Antibody variants against an Rgg regulator protein

The target was the HTH-type transcriptional regulator Rgg C-terminal domain-containing protein.

Target sequence: MLKNGSETIDVNWNHQADFLYIILSTALIMAFQGKIPELAQLIKQAGNSIHNEQYLYEKTELHFIKGLLDYLKGDRIVAKQSIKESIDVFQVLNSPKLVDLYNRRWQEFLNRQKIDNKKFR

Starting antibody Fv, with heavy and light chains each numbered sequentially: VH: EVQLVQSGAEVKKPGSSVKVSCKASGGGFELAVVSWVRQAPGQGLEWMGGIIPMLGLTNYAQKFQGRVTITADESTSTAYMELSSLRSEDTAVYYCARLGLLSNASVSWGQGTLVTVSS VL: NFMLTQPHSVSESPGKTVTISCTRSSGNIEDSRIYWYQQRPGSAPTTVIYRNIGRSSGVPDRFSGSIDSSSNSASLTISGLKTEDEADYYCQSSDNIMSPLVFGGGTKLTVL

In silico complex, binder last:
């Protein structure tokens, strides 16, 4: 069963697509929890699993998550550019649901960082 | 590092067409936008249009809509720009430029192709 | 849409610092991806700054890019000016990947 656009409503299980979905979903959770070493390792693992153009959606999601890692490490300018680039790619892929989803994820991530900074600062 | 090599200079008559090629080496057009930019003598840089070769998605500047056609052959890592109904004011150096969609890499420029339109 | 405005020319002595501005007419510079290109006479442009602040490979660190939200502008700063820096400099941006590329009018840098 082919992975056909990770942004579609119907995600079919197969060995490769399920593996990437799990890694990327877990990486997003680690990013929101601020777990930098775990996030960096999952990003590396996902990158090793994505090695051709047929995974453009997953490459785009990974680029977004790399931006979240850069933000957590203090590289805010680089992070914001990666976020914008990822959302721009979803726009040219004509994926308005993914554009909306990733814009919301970015705002939720920023809000989470404000709360965590207050708690630990 | 991606290098872009363009086809050679051309001399054309008014009313004819020109087709300039841009071949990538040391990488490809994988996940990239290829833009065509021209520069008339003594003038600044003017965007003509671009293509995402992987998707076949094009956009053209309003000024050139109807006269410019941009295509790509991903298998040969070559983009093409064809400008029709040439006029003397189309005399310019034509550049291709490549920008990766999802990379932290710089923009690569071709060496330029001089197109001279004279009667 | 928007325009990018650059000064026509700037000049400065070797060893000094020059800043070339690039002002965006509408929309936020913070949301822009600003590129800076150097073009020597008779040559193709080369990229010196990508994505606001990134230096291209081989570009010395005396070249730097910055943005300023209050003036809605980007800047290319060249310190320790050398005669080889004499060139035309263009800023460029676009709103999205397939949006038109917008170039500034170019700035001629003269090193006296």

All structures and outcomes here came from computational prediction, and none was measured in an assay.

With heavy F29→S, the predicted association with the target improved. The phenylalanine had made no consistent contact, and the serine only grazed target E53. Nearby, heavy E30 no longer sat close to the like charge of target E53, and heavy L31 shifted from target L56 to V89. Removing the ring may have let CDR-H1 settle with less repulsion. This mutant became the parent.

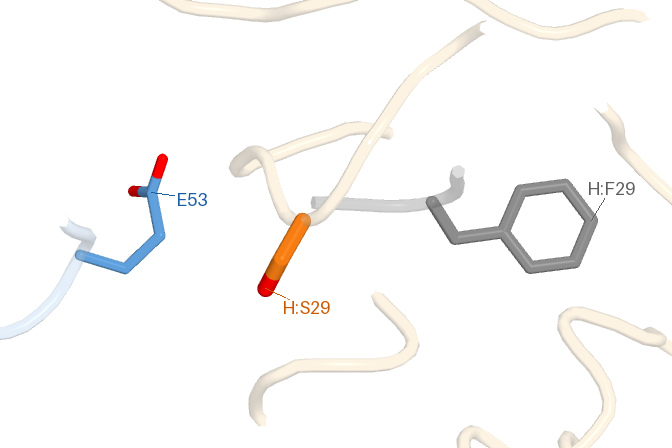
Heavy F29→S near target E53, with the old binder laid onto the new pose, the old side chain gray, the new one orange and the target residue blue. Throughout, dashed lines are the polar contacts of just the one model drawn; the description keeps to bonds found in a majority of the models.

Light S32→T together with light I53→Y seemed to hurt modelled binding. The threonine gained a backbone hydrogen bond with target Q81, and the tyrosine lay more fully against target V78, but light R33 lost its salt bridge to target D88. Neither replacement could be blamed separately, and the parent was kept.

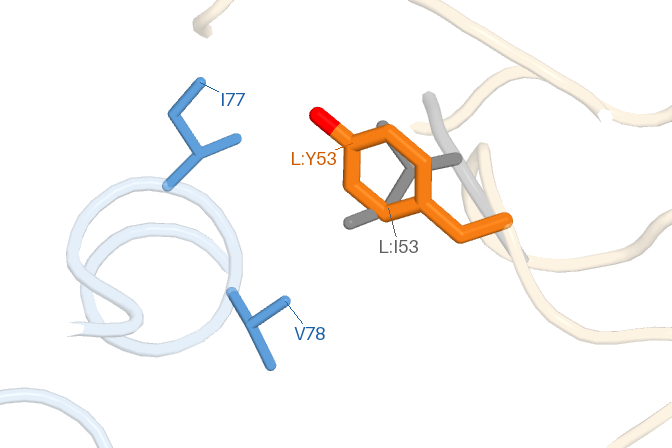
Light I53→Y beside target I77 and V78.

When heavy L57→K was introduced, the prediction was essentially unchanged. The leucine in CDR-H2 had only brushed target V92, whereas the lysine hydrogen-bonded to its backbone. Such a bond competes with water and may have brought little net gain. The parent stayed.

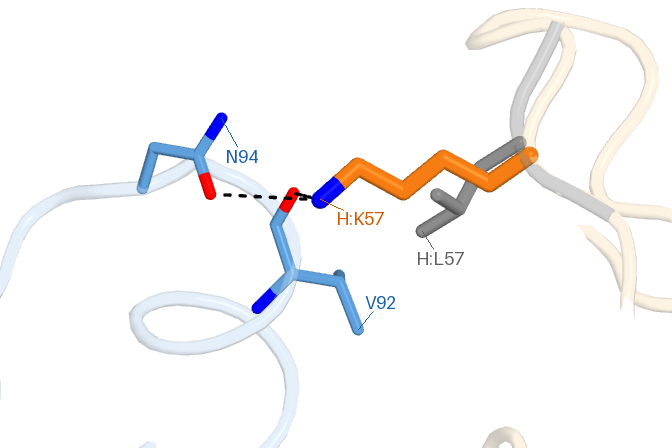
Heavy L57→K beside target V92 and N94.

Light D95→K, compared with the parent, was predicted to reduce affinity. This CDR-L3 position kept its backbone hydrogen bond with target K84, so no lost contact explained the decline. Placing a positive charge in the neighborhood of that lysine was a plausible cause. The replacement was dropped.

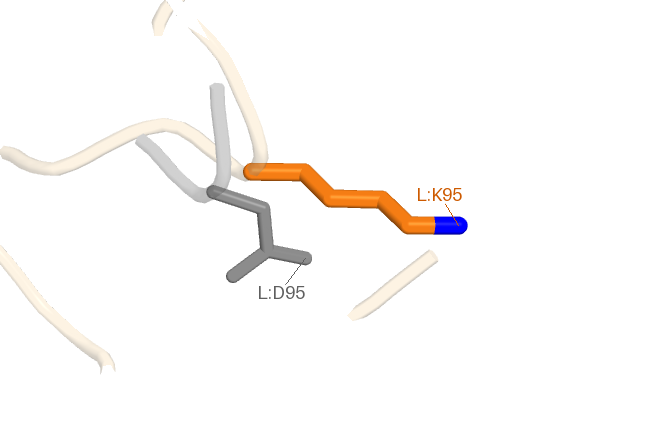
Light D95→K, with no target residue close enough to be drawn.

Heavy L55→I and light R51→Q in the binder greatly weakened predicted binding. In the parent, heavy L55 had rested on target V92 and L93, while light R51 had made a salt bridge with target E85 and hydrogen bonds with target Q81 and S82. The mutant could not be placed reliably, leaving its contacts unknown. Glutamine lacks the charge for that salt bridge, and isoleucine branches closer to the backbone than leucine, so either could have mattered. Neither was kept.

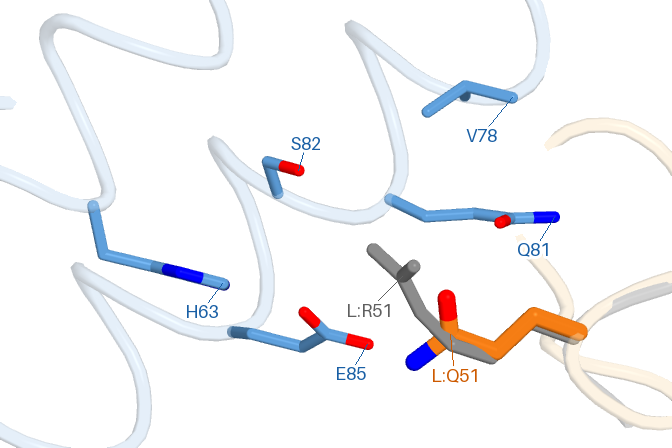
Light R51→Q, laid onto the parent's pose, with target H63, V78, Q81, S82 and E85.

With heavy E30→K, heavy L55→Y and light M98→Y, the computed association deteriorated sharply. Heavy E30 and light M98 had made only glancing contact with target E53 and V92, respectively, and no dependable pose emerged for the mutant. Two tyrosines may have crowded the patch around target V92. Both mutants that altered heavy L55 fared badly, though neither isolated it. The parent was retained.

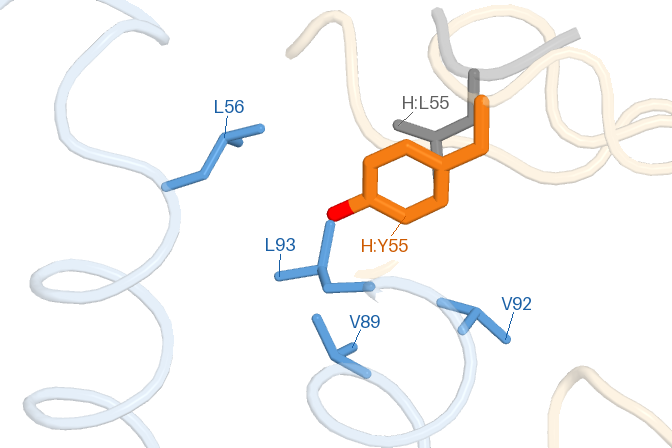
Heavy L55→Y, laid onto the parent's pose, with target L56, V89, V92 and L93.

Heavy I52→K appeared to hurt predicted binding severely. The isoleucine in CDR-H2 had packed against target V92, and with lysine the arrangement of the complex became uncertain. Here a single replacement was responsible, probably because it put a charge into a hydrophobic contact. It was discarded.

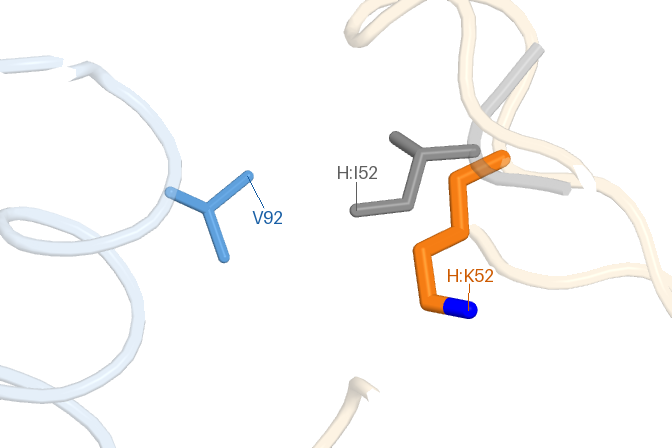
Heavy I52→K beside target V92.

Once light R33→S was introduced, the computed verdict was improvement. The arginine in CDR-L1 had lain against target Q81 and E85 and formed a salt bridge with target D88, but it had also sat near the positive target K84. Serine exchanged all this for a hydrogen bond to target Q81, and light I53 gained packing on target V78. Relief from repulsion or crowding may have outweighed the lost salt bridge. This became the parent.

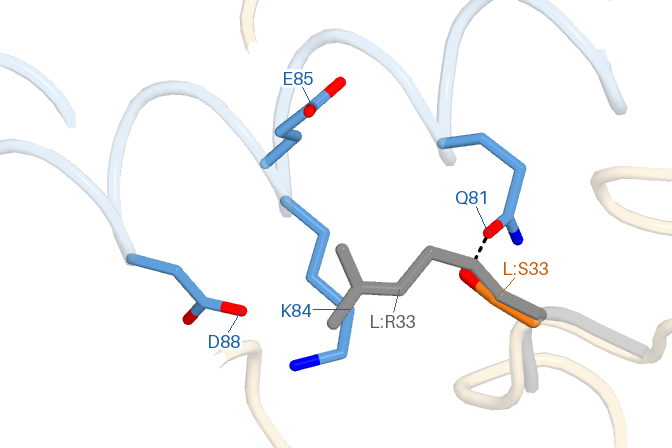
Light R33→S among target Q81, K84, E85 and D88.

Heavy L57→K with light G54→L was predicted to enhance affinity over the parent. The lysine hydrogen-bonded to target N94 as well as to the backbone of target V92. In CDR-L2, the leucine reached target V78, where glycine had offered no lasting contact. The lysine's earlier neutral result pointed toward the new hydrophobic packing, but the parent had since changed and the leucine was never tested alone. Both were carried forward.

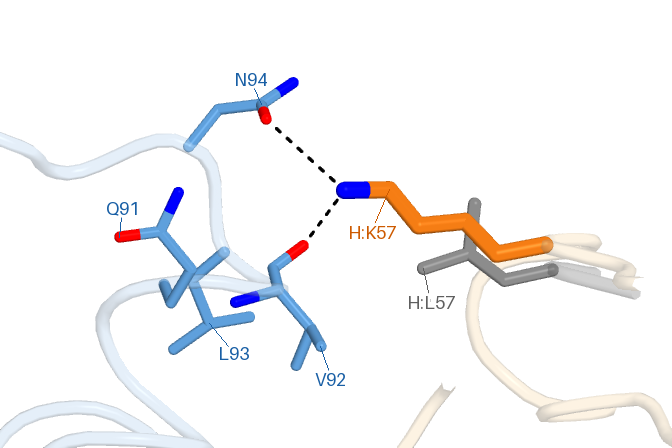
Heavy L57→K with target Q91, V92, L93 and N94.

Light I53→V left modelled binding about as it was. Isoleucine had covered target I77 and V78, while the shorter valine reached only I77. With light L54 also on target V78, the extra carbon may have been dispensable. The parent kept its isoleucine.

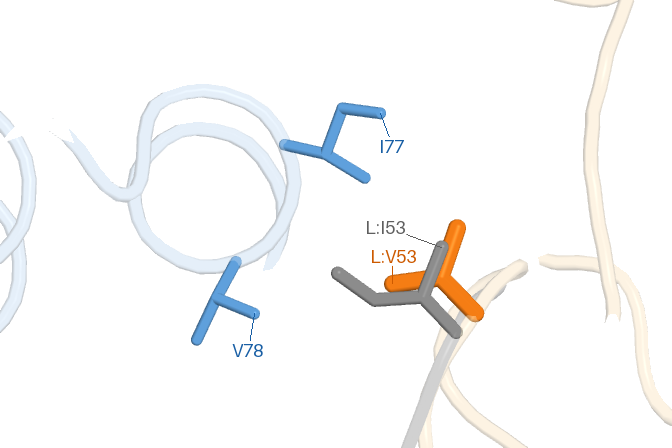
Light I53→V beside target I77 and V78.

With light E30→D, the predicted association seemed to hold. Glutamate had just reached target K80, and the shorter aspartate made no persistent contact, suggesting that this fringe interaction contributed little. The parent was unchanged.

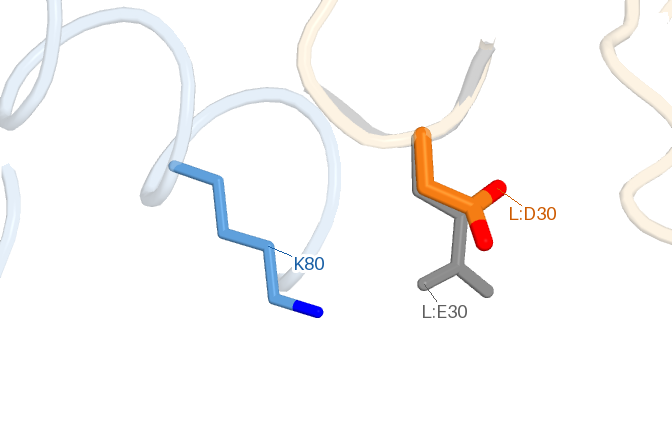
Light E30→D near target K80.

Heavy L31→R combined with light N96→H hurt computed binding. The leucine had sat against target L56 and V89, whereas arginine lay along target K59, bringing two positive charges together. Histidine turned a faint contact with target D88 into packing and a hydrogen bond. The arginine looked the likelier liability, although the pair was not separated. Both were dropped.

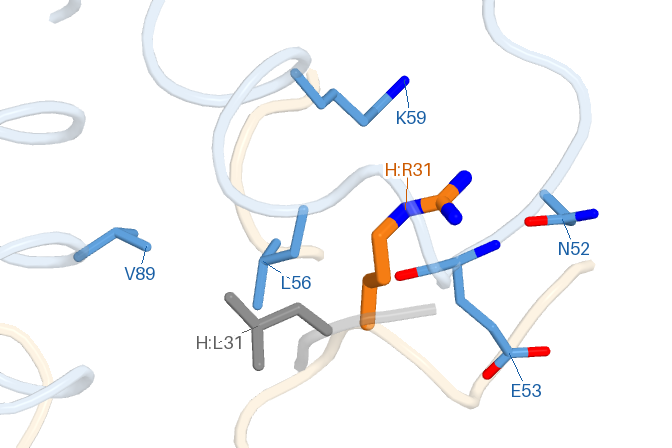
Heavy L31→R among target N52, E53, L56, K59 and V89.

When heavy G28→S, heavy E30→D and light N96→S were introduced, the prediction showed no real change. Heavy position 28 still had no regular partner, and light S96 skimmed target K84 and D88 as the asparagine had. Heavy D30 formed a new salt bridge with target K59, yet the set gained nothing overall and was not adopted.

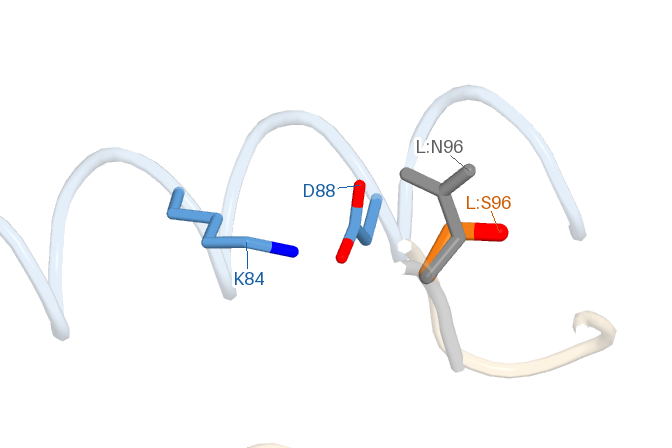
Light N96→S beside target K84 and D88.

Heavy G100→P, light I34→L and light N52→F, compared with the parent, were predicted to enhance affinity. The proline in CDR-H3 and the leucine in CDR-L1 came just within reach of target E85 and Q81, respectively. Phenylalanine packed against target I77 and Q81, which asparagine had scarcely met. Hydrogen bonds appeared between the heavy L102 backbone and target E85, light R51 and target H63, and light N96 and target K84, while light S33 lost its bond to target Q81. Aromatic packing and a stiffer CDR-H3 were both plausible contributors, but no replacement could be credited alone. All three entered the parent.

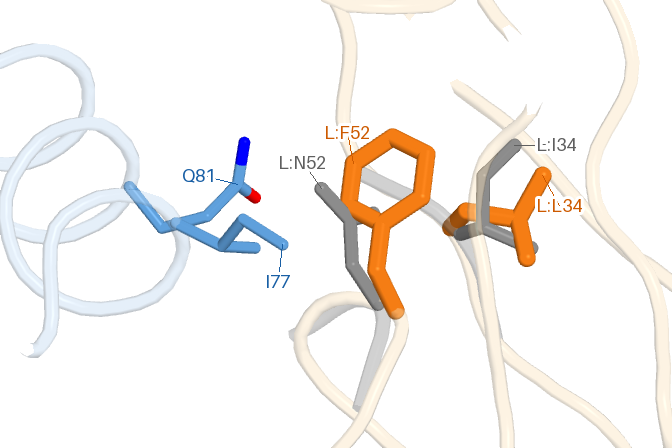
Light N52→F and light I34→L with target I77 and Q81.

Light D95→V in the binder left predicted binding much the same, and the backbone hydrogen bond with target K84 persisted. Since a neutral residue was tolerated, the earlier decline with lysine more likely reflected added positive charge than loss of the acid. The parent kept aspartate.

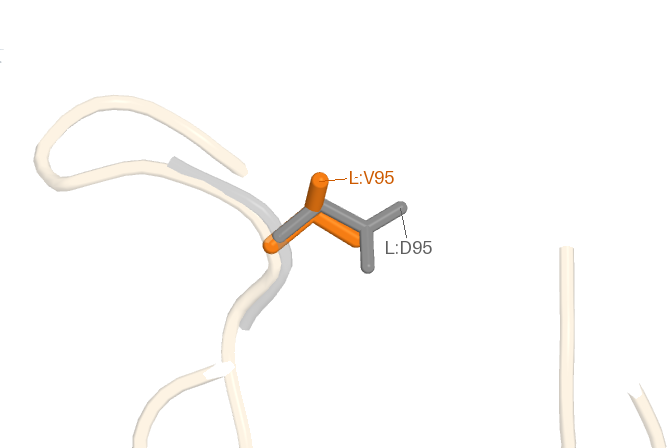
Light D95→V, with no target residue near enough to be shown.

With light S33→D, the modelled association held. Serine by then only brushed target Q81 and K84, while aspartate packed against Q81 and made a backbone hydrogen bond with it. Light E30 took over a backbone bond to target Q81 from light S32, and heavy K57 gained packing on target V92, but light R51 lost its bonds to target H63 and S82. These changes may have cancelled out, and serine stayed.

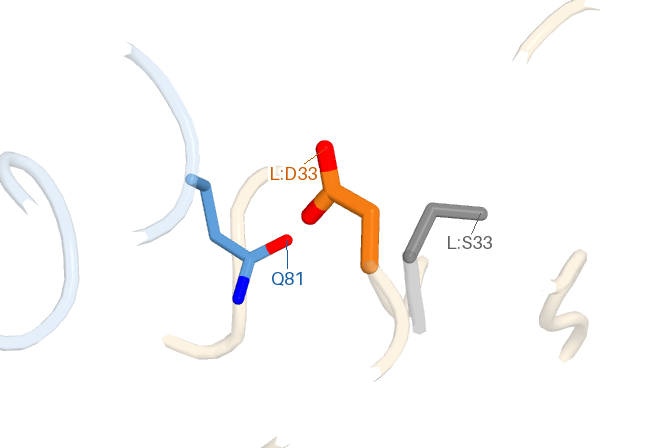
Light S33→D beside target Q81.

Light D31→W seemed neutral for predicted binding. Both residues made only marginal contact with target K84, so the large ring apparently found no useful surface at this edge of CDR-L1. It was not carried forward.

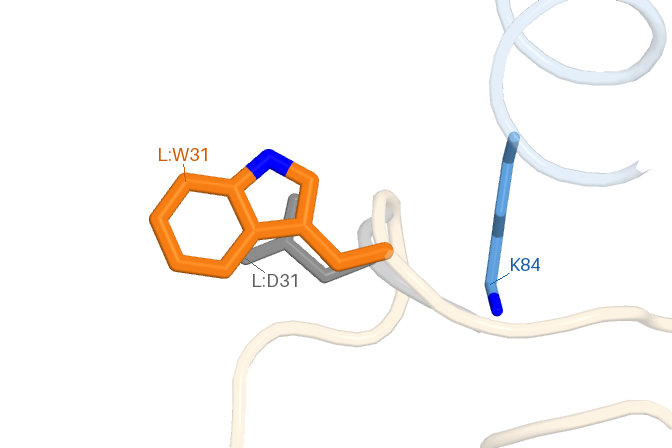
Light D31→W near target K84.

The best design overall carried heavy F29→S, L57→K and G100→P with light R33→S, I34→L, N52→F and G54→L. It was predicted to bind far better than the starting antibody, and its interface was modelled with confidence.

Final sequences: VH: EVQLVQSGAEVKKPGSSVKVSCKASGGGSELAVVSWVRQAPGQGLEWMGGIIPMLGKTNYAQKFQGRVTITADESTSTAYMELSSLRSEDTAVYYCARLPLLSNASVSWGQGTLVTVSS VL: NFMLTQPHSVSESPGKTVTISCTRSSGNIEDSSLYWYQQRPGSAPTTVIYRFILRSSGVPDRFSGSIDSSSNSASLTISGLKTEDEADYYCQSSDNIMSPLVFGGGTKLTVL

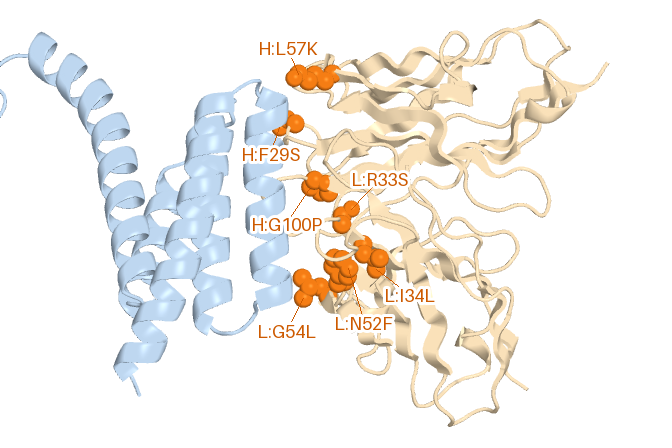
The final complex, with the target pale blue, the binder pale orange and the side chains that differ from the start as orange spheres.

Taken together, the predictions favored hydrophobic side chains over the target's L56, V89, V92 and L93, supplied by heavy L31, I52 and L55 and light I97 and M98. Heavy I52 had the clearest individual evidence, while heavy L31 and L55 were changed only in combinations. Heavy L102 lay against target K59, T60, H63 and V89 but was never varied. A second patch, target I77 and V78, suited aromatic and aliphatic residues at light 52 to 54, though the mutant with tyrosine at light 53 fared worse. Among polar contacts, the favored design kept arginine at light 51, paired with target E85, and had lysine at heavy 57, reaching target N94.

The predictions also favored serine at heavy 29 and a short polar residue at light 33, while the tested replacements at light 30 and 31 mattered little. They argued chiefly against misplaced positive charge: at light 33 or 95 near target K84, at heavy 52 against target V92, and probably at heavy 31 beside target K59.